# Substitutions in a nanobody against a Leptospirillum DsrE family protein

The starting design was a 114-residue nanobody (VHH), modelled against a DsrE family protein from Leptospirillum. Residues are numbered sequentially along each chain, without an antibody numbering scheme.

Target sequence: MACTTFSCGRAEHEPKKLVPRVLFMKTGILLSTHPEKGDARLVRSLVEEALKREDKVYLYLLDDATLYLRESWPNDLVDRGVHVYSCAYGAQNRKIYDSGKTTFCGLVVLTQLMEGCDRFVSFN

Starting design: QVQLQESGGGLVQAGGSLRLSCAASGSIDSDDVMGWYRQAPGKQREFVAISAFEGTDYAGSVKGRFTISRDNAKNTVYLQMNSLEPEDTAVYYCNVSKGGRQYWGQGTQVTVSA

The two are predicted to dock like this:
Amino acid sequence: MACTTFSCGRAEHEPKKLVPRVLFMKTGILLSTHPEKGDARLVRSLVEEALKREDKVYLYLLDDATLYLRESWPNDLVDRGVHVYSCAYGAQNRKIYDSGKTTFCGLVVLTQLMEGCDRFVSFN
Amino acid sequence: QVQLQESGGGLVQAGGSLRLSCAASGSIDSDDVMGWYRQAPGKQREFVAISAFEGTDYAGSVKGRFTISRDNAKNTVYLQMNSLEPEDTAVYYCNVSKGGRQYWGQGTQVTVSA
């Protein structure tokens, strides 16, 4: 789990250490393209890599990507601990009223993810 | 696991105000998302307000009239509802998204009479 560094010499004690990188990186992903463009496969692969690194993973579904709420994989990601948000306005405009296991929200959440994540990738 | 207890619903005349509260069991971190949703009879549950990170967001139909706030020390989120309209009549549900999972309260009835 944690990495430690040892000091040498007269010791003291203080284990001087370079703290290794933060173990819990935050990876955010914006997906806004229509399912027919096929970006979901790349997004899901990116999520798998981030989960292997034990990142906290956030996915935001915007615009045409809210159509993915008709599919099962966003719910599957939530079951695996991914924070999945869906634009309420975009979904409503596409007559999708059930967020499933995802969280309906507005654009403020997206801007907060862009500011707060250590890595942020968008598919537009 | 997170358990949520809503309170503050009731009957109010149009133009009136109500304040909803939702107390969560366990600690709520700054990364946790808390919000309010509502469901009128025969309709789908809809987003009302959300408090996420350092920001808030509102459904267009309630913006300017409703205010969400949170007290992390008390693990509680509030919804101040002003200028209530009959169209606001619904069961209001508290939601917390923690660790990628959503937790829901049982809901509290708000009824706005004309």
């Amino acid at each position: 789990m944690a990495c430690t560094t040892f000091s040498c010499g007269r010791a003291e004690h203080e284990p001087k250490k370079l703290v290794p990188r933060v173990l819990f990186m935050k990876t955010g992903i914006l997906l806004s393209t229509h399912p027919e463009k096929g970006d979901a496969r790349l997004v899901r692969s990116l999520v798998e890599e981030a989960l292997k690194r034990e990142d906290k993973v956030y996915l935001y579904l915007l615009d045409d990507a809210t159509l993915y709420l008709r599919e099962s994989w966003p719910n599957d990601l939530v079951d695996r601990g991914v924070h999945v948000y869906s634009c309420a306005y975009g979904a409503q405009n596409r007559k999708i009223y059930d967020s499933g296991k995802t969280t309906f929200c507005g654009l403020v959440v997206l801007t907060q993810l862009m500011e707060g994540c250590d890595r942020f990738v968008s598919f537009n | 696991q997170v358990q949520l207890q809503e309170s503050g619903g009731g009957l109010v005349q149009a133009g009136g105000s109500l304040r909803l509260s939702c107390a969560a069991s366990g600690s709520i971190d700054s990364d946790d998302v808390m919000g309010w949703y509502r469901q009128a009879p025969g309709k789908q549950r809809e987003f009302v307000a959300i408090s996420a990170f350092e920001g808030t967001d509102y459904a267009g139909s309630v913006k300017g009239r409703f205010t969400i706030s949170r007290d992390n020390a008390k693990n509680t989120v509030y919804l101040q509802m002003n200028s209530l309209e009959p169209e606001d009549t619904a069961v209001y549900y508290c939601n917390v998204s923690k660790g990628g999972r959503q937790y829901w309260g049982q809901g509290t009835q708000v009824t706005v009479s004309a």

The nanobody lay across several target strands and a neighboring helix. In CDR1, Asp31 formed salt bridges with target Lys26 and Lys56. In CDR2, Phe53 rested against target Tyr58, Gln112 and Leu113, while Asp57 hydrogen-bonded to the target backbone at Gly106, Leu107 and Val108, where the helix begins. CDR3 reached target His83 and the stretch from Lys101 to Thr103. Framework residues Tyr37 and Phe47 both met target Phe104.

All structures and outcomes here were computed, and none was confirmed by experiment. Each candidate was built from and compared with the baseline, meaning the best design up to that point.

## 1. Gly100 to Ala

I evaluated Gly100 to Ala in CDR3, and this candidate was predicted to bind more strongly than the starting design. Glycine had offered only a backbone hydrogen bond to target His83. Alanine instead nestled against target Gly81 and His83, so its methyl group probably filled a little unused space. The candidate became the baseline.

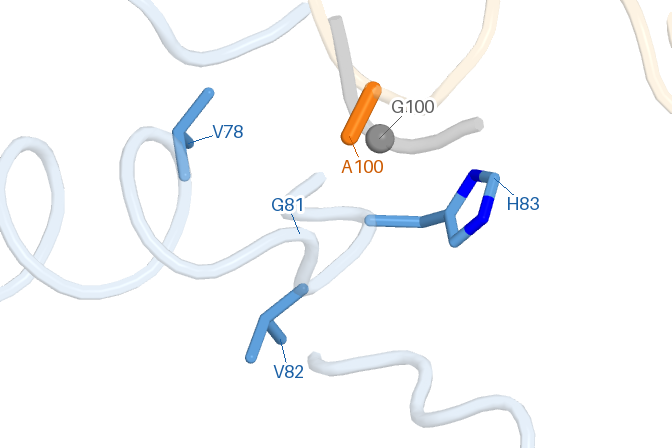
Gly100 to Ala beside target Gly81, Val82 and His83, with the old side chain gray, the new one orange and target residues blue. Throughout, dashed lines are the polar contacts of just the one model drawn; a bond that most other predictions lack is treated as absent in the text.

## 2. Ala52 to Gln

My guess from the model was that Ala52 to Gln, in CDR2, greatly weakened binding. Alanine had only grazed target Val109 and Gln112. Glutamine found a hydrogen bond to target Tyr85, but binder Phe53 lost target Leu113 and binder Glu54 lost a backbone hydrogen bond to target Gln112. The longer side chain may have nudged the loop off the helix.

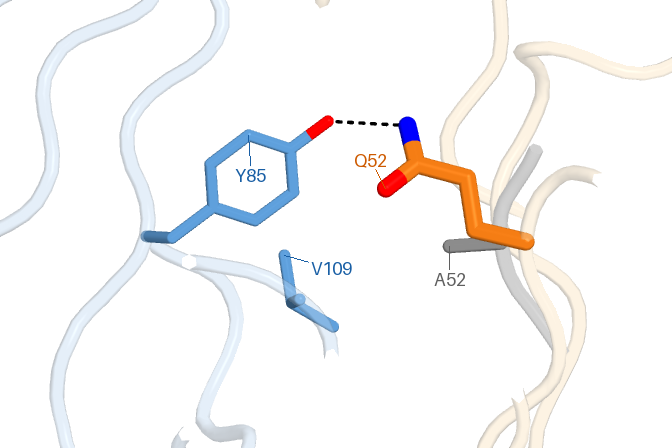
Ala52 to Gln near target Tyr85 and Val109.

## 3. Asp57 to Leu and Ala100 to Val

Introduced into the baseline, Asp57 to Leu and Ala100 to Val produced a large predicted loss in binding. The model could not place this candidate reliably. Backbone NH groups at the start of a helix lack their usual partners and suit a carboxylate, whereas leucine cannot accept their hydrogen bonds. That was a plausible cause, though valine may also have contributed.

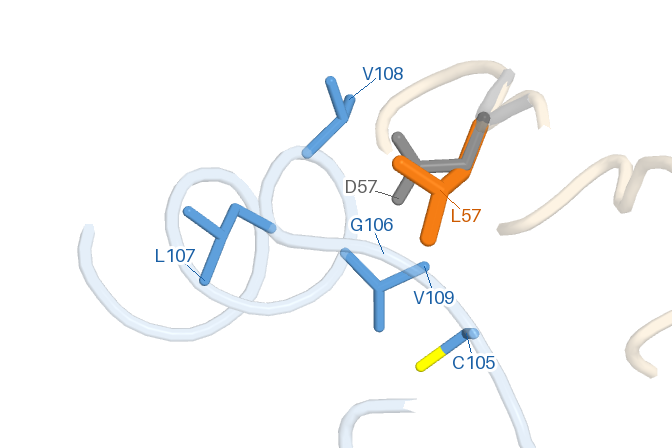
Asp57 to Leu, laid onto the baseline pose beside target Cys105 through Val109.

## 4. Asp31 to Trp and Phe53 to His

When introduced together, Asp31 to Trp and Phe53 to His impaired predicted binding. Tryptophan gave up the salt bridge to target Lys56 and spread over target Lys26, Tyr58, Gln112, Leu113 and Gly116. Histidine kept only target Gln112 among phenylalanine's partners, adding a backbone hydrogen bond there. The new aromatic contact apparently did not repay the lost charge pair and phenylalanine packing.

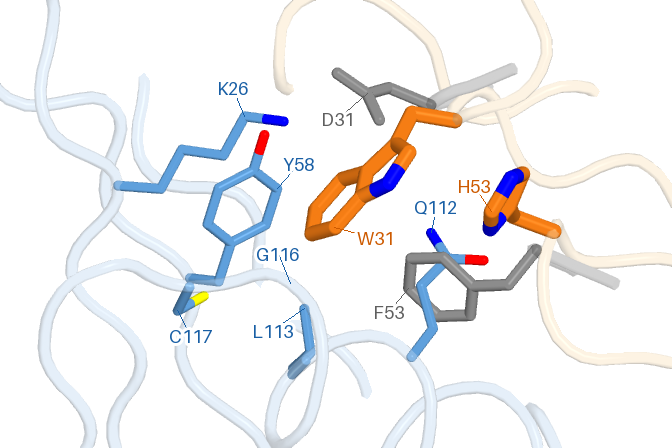
Asp31 to Trp and Phe53 to His near target Lys26, Tyr58, Gln112 and Leu113, with the old binder laid onto the new pose.

## 5. Val33 to Ala and Gly55 to Thr

Taken together, Val33 to Ala and Gly55 to Thr appeared to favor binding in the model. Threonine lay against target Val108 and Gln112, where glycine had made almost no contact. Alanine largely withdrew from target Tyr85, while binder Phe53 left target Gln112 and gained Tyr85 and Val109. Trimming one side chain and enlarging the other may have seated CDR2 better, but their effects could not be separated. Both entered the baseline.

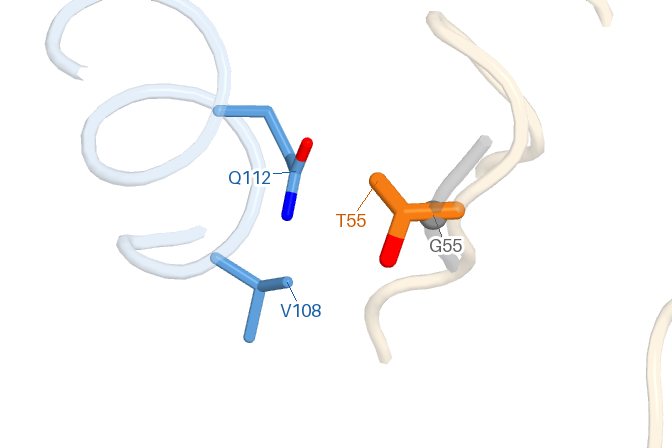
Gly55 to Thr beside target Val108 and Gln112.

## 6. Gly99 to Ala and Gln102 to Asp

I evaluated Gly99 to Ala with Gln102 to Asp, both in CDR3, and predicted binding was far weaker than the baseline's. Ala99 gained contact with target Gly81 and His83, but binder Ala100 lost target Gly81. Glutamine had hydrogen-bonded to the backbone of target Lys101 and to target Thr103, and aspartate kept neither bond. Unlike an amide, a carboxylate cannot donate hydrogen bonds, which may have mattered here.

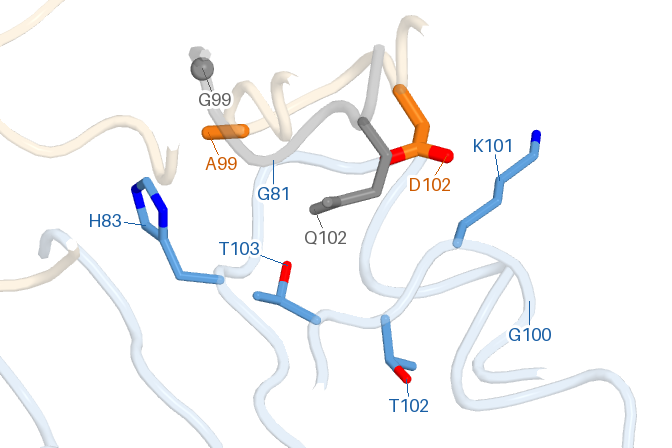
Gln102 to Asp and Gly99 to Ala near target Gly81, His83, Lys101 and Thr103.

## 7. Asp57 to Glu

My reading of the prediction was that Asp57 to Glu sharply weakened binding. The charge was unchanged, but the hydrogen bonds slid from the backbone of target Gly106, Leu107 and Val108 to that of Val108 and Val109. This isolated substitution suggested that reach mattered as well as charge, with the extra methylene placing the carboxylate less favorably at the helix end.

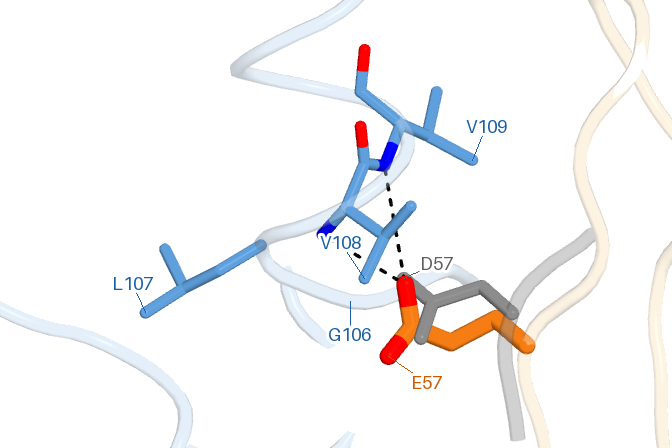
Asp57 to Glu beside target Gly106 through Val109.

## 8. Asp31 to Glu and Asp57 to Pro

In the baseline, Asp31 to Glu and Asp57 to Pro produced a steep computed loss in binding, with no trustworthy placement on the target. Glutamate retained the charge that had paired with target Lys56. Proline offered no side-chain acceptor for the target helix and would constrain the binder backbone, making it the likelier, though unproven, cause.

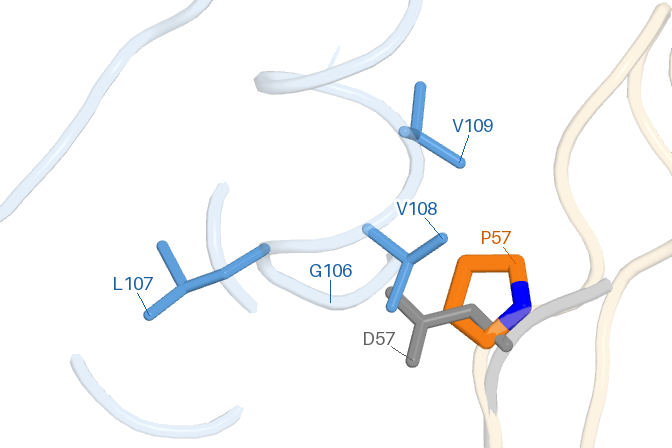
Asp57 to Pro, laid onto the baseline pose beside target Gly106 through Val109.

## 9. Asp31 to Gly and Gly99 to Asn

When introduced into this binder, Asp31 to Gly and Gly99 to Asn severely impaired modelled binding. Gly31 held no lasting contact in place of the salt bridge to target Lys56, and Asn99 only brushed target His83, as glycine had. The pair seemed to surrender a charge interaction for little return.

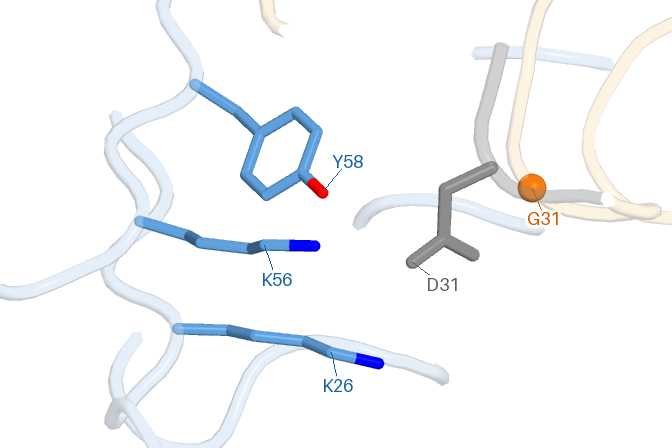
Asp31 to Gly near target Lys26, Lys56 and Tyr58.

## 10. Gln102 to Tyr

Taken on its own, Gln102 to Tyr appeared to strongly disfavor predicted binding. Tyrosine still leaned on target Lys101 but lost the hydrogen bonds to its backbone and to target Thr103. Binder Phe53 also left target Tyr85 and Val109. The bulky ring probably could not reproduce the amide's bonding geometry.

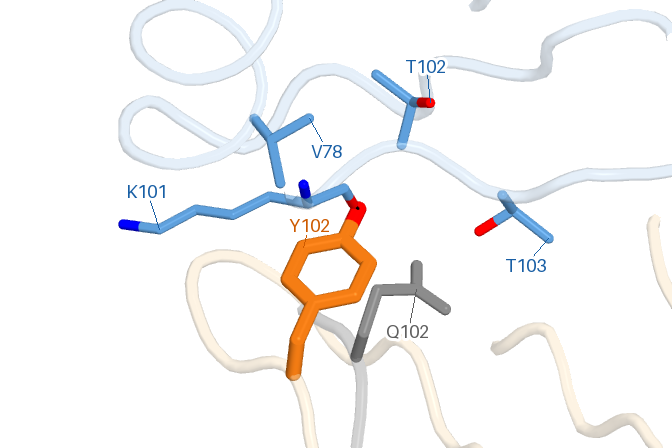
Gln102 to Tyr near target Lys101, Thr102 and Thr103.

## 11. Phe53 to Tyr and Ala100 to Tyr

I evaluated Phe53 to Tyr with Ala100 to Tyr, and this candidate was expected to bind more weakly than the baseline. Tyr53 kept target Tyr58 and Leu113 but traded Tyr85 and Val109 for Gln112. Tyr100 left target Gly81 and His83 for Asp79, perhaps because it could not fit where alanine had. Binder Tyr37 also lost its hydrogen bond to the target Phe104 backbone.

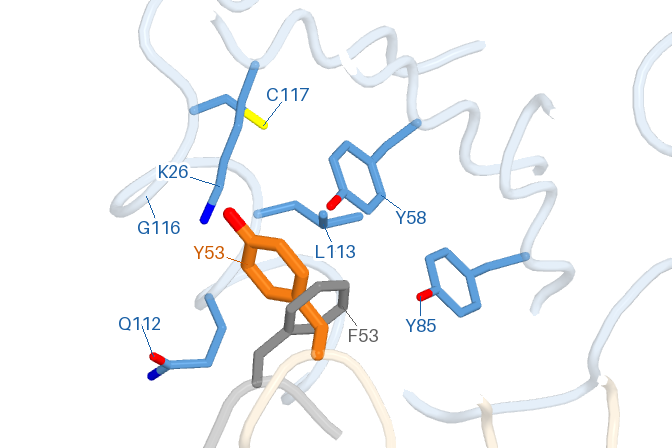
Phe53 to Tyr among target Tyr58, Tyr85, Gln112 and Leu113.

## 12. Asp31 to Gly and Phe53 to Tyr

My guess from the computation was that Asp31 to Gly with Phe53 to Tyr weakened binding considerably. No dependable complex emerged. The pair removed the charge facing target Lys56 and added a hydroxyl to a ring with largely hydrophobic partners, and either change could have hurt.

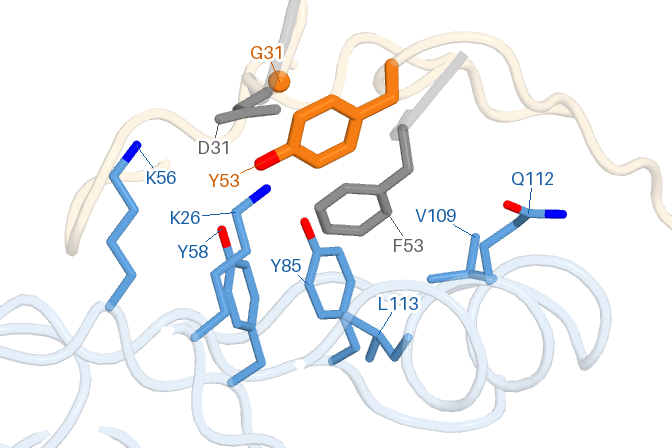
Phe53 to Tyr and Asp31 to Gly, laid onto the baseline pose near target Lys56, Tyr58, Tyr85 and Leu113.

## 13. Asp31 to Thr and Ala100 to Phe

Introduced into the baseline, Asp31 to Thr and Ala100 to Phe produced a large drop in predicted binding and left the binder's position uncertain. Neutral threonine could not form the salt bridge to target Lys56, and phenylalanine may have been too big for the space beside target Gly81 and His83.

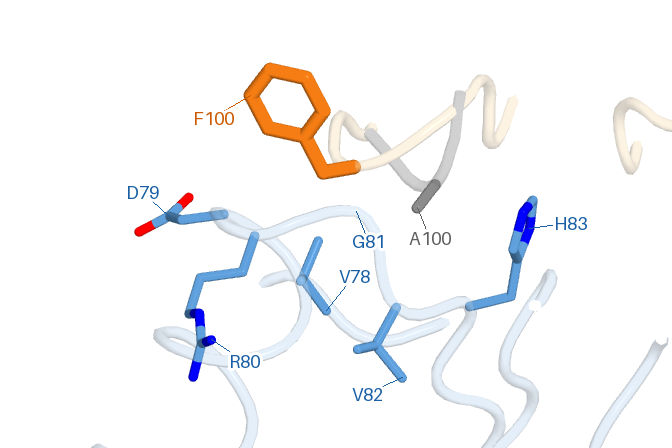
Ala100 to Phe, laid onto the baseline pose beside target Val78 through His83.

## 14. Asp57 to Val and Ser97 to Tyr

When combined in this binder, Asp57 to Val and Ser97 to Tyr greatly impaired predicted binding. The model found no convincing arrangement. Serine had made only glancing contact with target Thr103, and tyrosine's effect there remained unknown. Valine, like leucine, could not hydrogen-bond to the start of the target helix through its side chain.

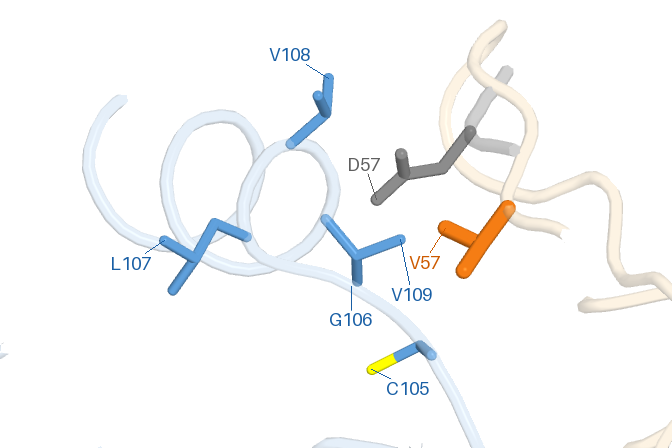
Asp57 to Val beside target Cys105 through Val109.

## 15. Ala33 to Val and Gln102 to Thr

Taken together, Ala33 to Val and Gln102 to Thr appeared to disfavor binding strongly in the model. Valine recovered its original contact with target Tyr85. Threonine only skimmed target Lys101 and Thr103, possibly too short to make glutamine's hydrogen bonds. The pair also reversed part of an earlier accepted change, so the loss could not be assigned to threonine alone.

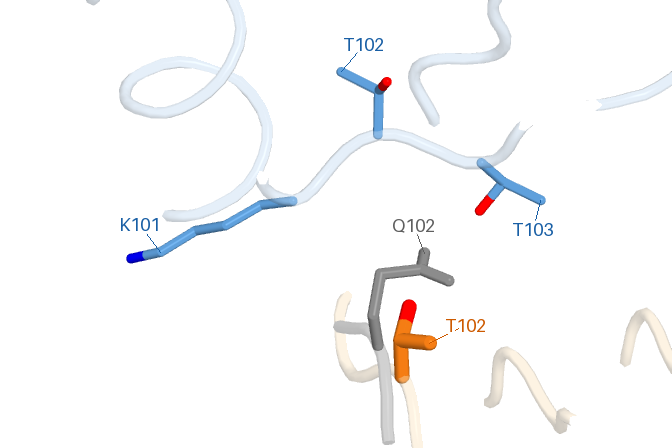
Gln102 to Thr near target Lys101, Thr102 and Thr103.

## 16. Asp57 to Arg and Ala100 to Ser

I evaluated Asp57 to Arg with Ala100 to Ser, and predicted binding fell far below the baseline's, without a credible docked structure. Arginine brought a long, positive hydrogen-bond donor to a helix end that generally prefers acceptors. Serine was the milder change, although its share was not isolated.

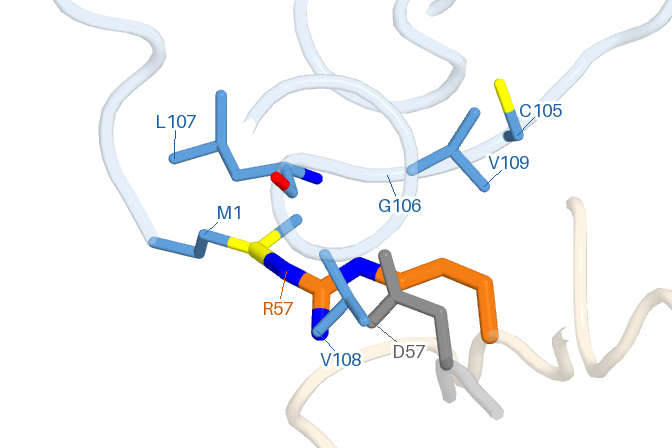
Asp57 to Arg near target Cys105 through Val109.

## 17. Ser97 to Glu and Gln102 to Asn

My reading of the model was that Ser97 to Glu with Gln102 to Asn strengthened binding. Where serine had scarcely reached the target, glutamate lay against target His83 and hydrogen-bonded to both His83 and Tyr85. Asparagine lost glutamine's packing but preserved the hydrogen bonds to the target Lys101 backbone and Thr103. New polar contacts alongside a retained amide plausibly explained the gain, though neither substitution was tried alone. Both were carried forward.

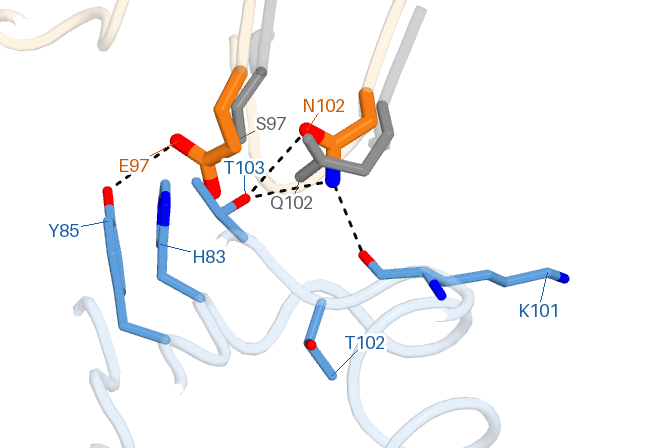
Gln102 to Asn and Ser97 to Glu near target His83, Tyr85, Lys101 and Thr103.

## The resulting design

Candidate 17 was the best overall, with a confidently modelled interface and far stronger predicted binding than the starting design. It carried Val33 to Ala, Gly55 to Thr, Ser97 to Glu, Gly100 to Ala and Gln102 to Asn.

Final sequence: QVQLQESGGGLVQAGGSLRLSCAASGSIDSDDAMGWYRQAPGKQREFVAISAFETTDYAGSVKGRFTISRDNAKNTVYLQMNSLEPEDTAVYYCNVEKGARNYWGQGTQVTVSA

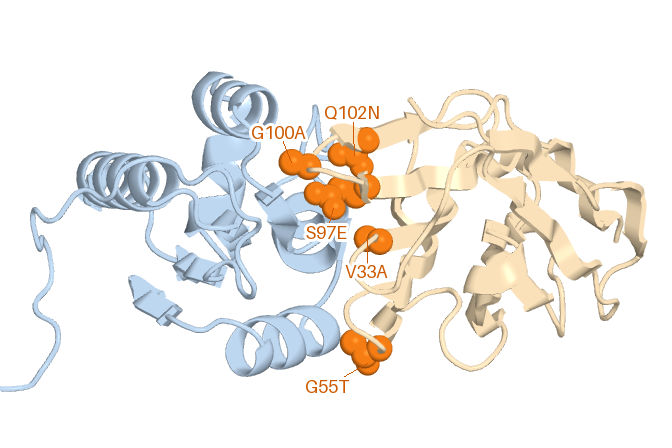
The final complex, with the target pale blue, the binder pale orange and side chains that differ from the start as orange spheres.

## What the predictions favored

The predictions favored a short carboxylate at binder position 57, facing the backbone at the start of the target helix. Every candidate that replaced Asp57 fared far worse, even with glutamate alone. They also favored keeping Asp31 opposite target Lys56, and Phe53 against target Tyr58, Tyr85, Val109 and Leu113, although those positions were changed only in pairs. Framework Tyr37 and Phe47, never varied, supported the interface around target Phe104.

Around these anchors, the preferred binder had small residues at 33 and 52, threonine at 55 against the target helix, and alanine at 100 beside target Gly81 and His83. In CDR3 it also had glutamate at 97 for target His83 and Tyr85, and an amide at 102 for target Lys101 and Thr103. The predictions argued against extra bulk at 52 or 100, more polar rings at 53, and giving up the carboxylates at 31 and 57 or the amide at 102.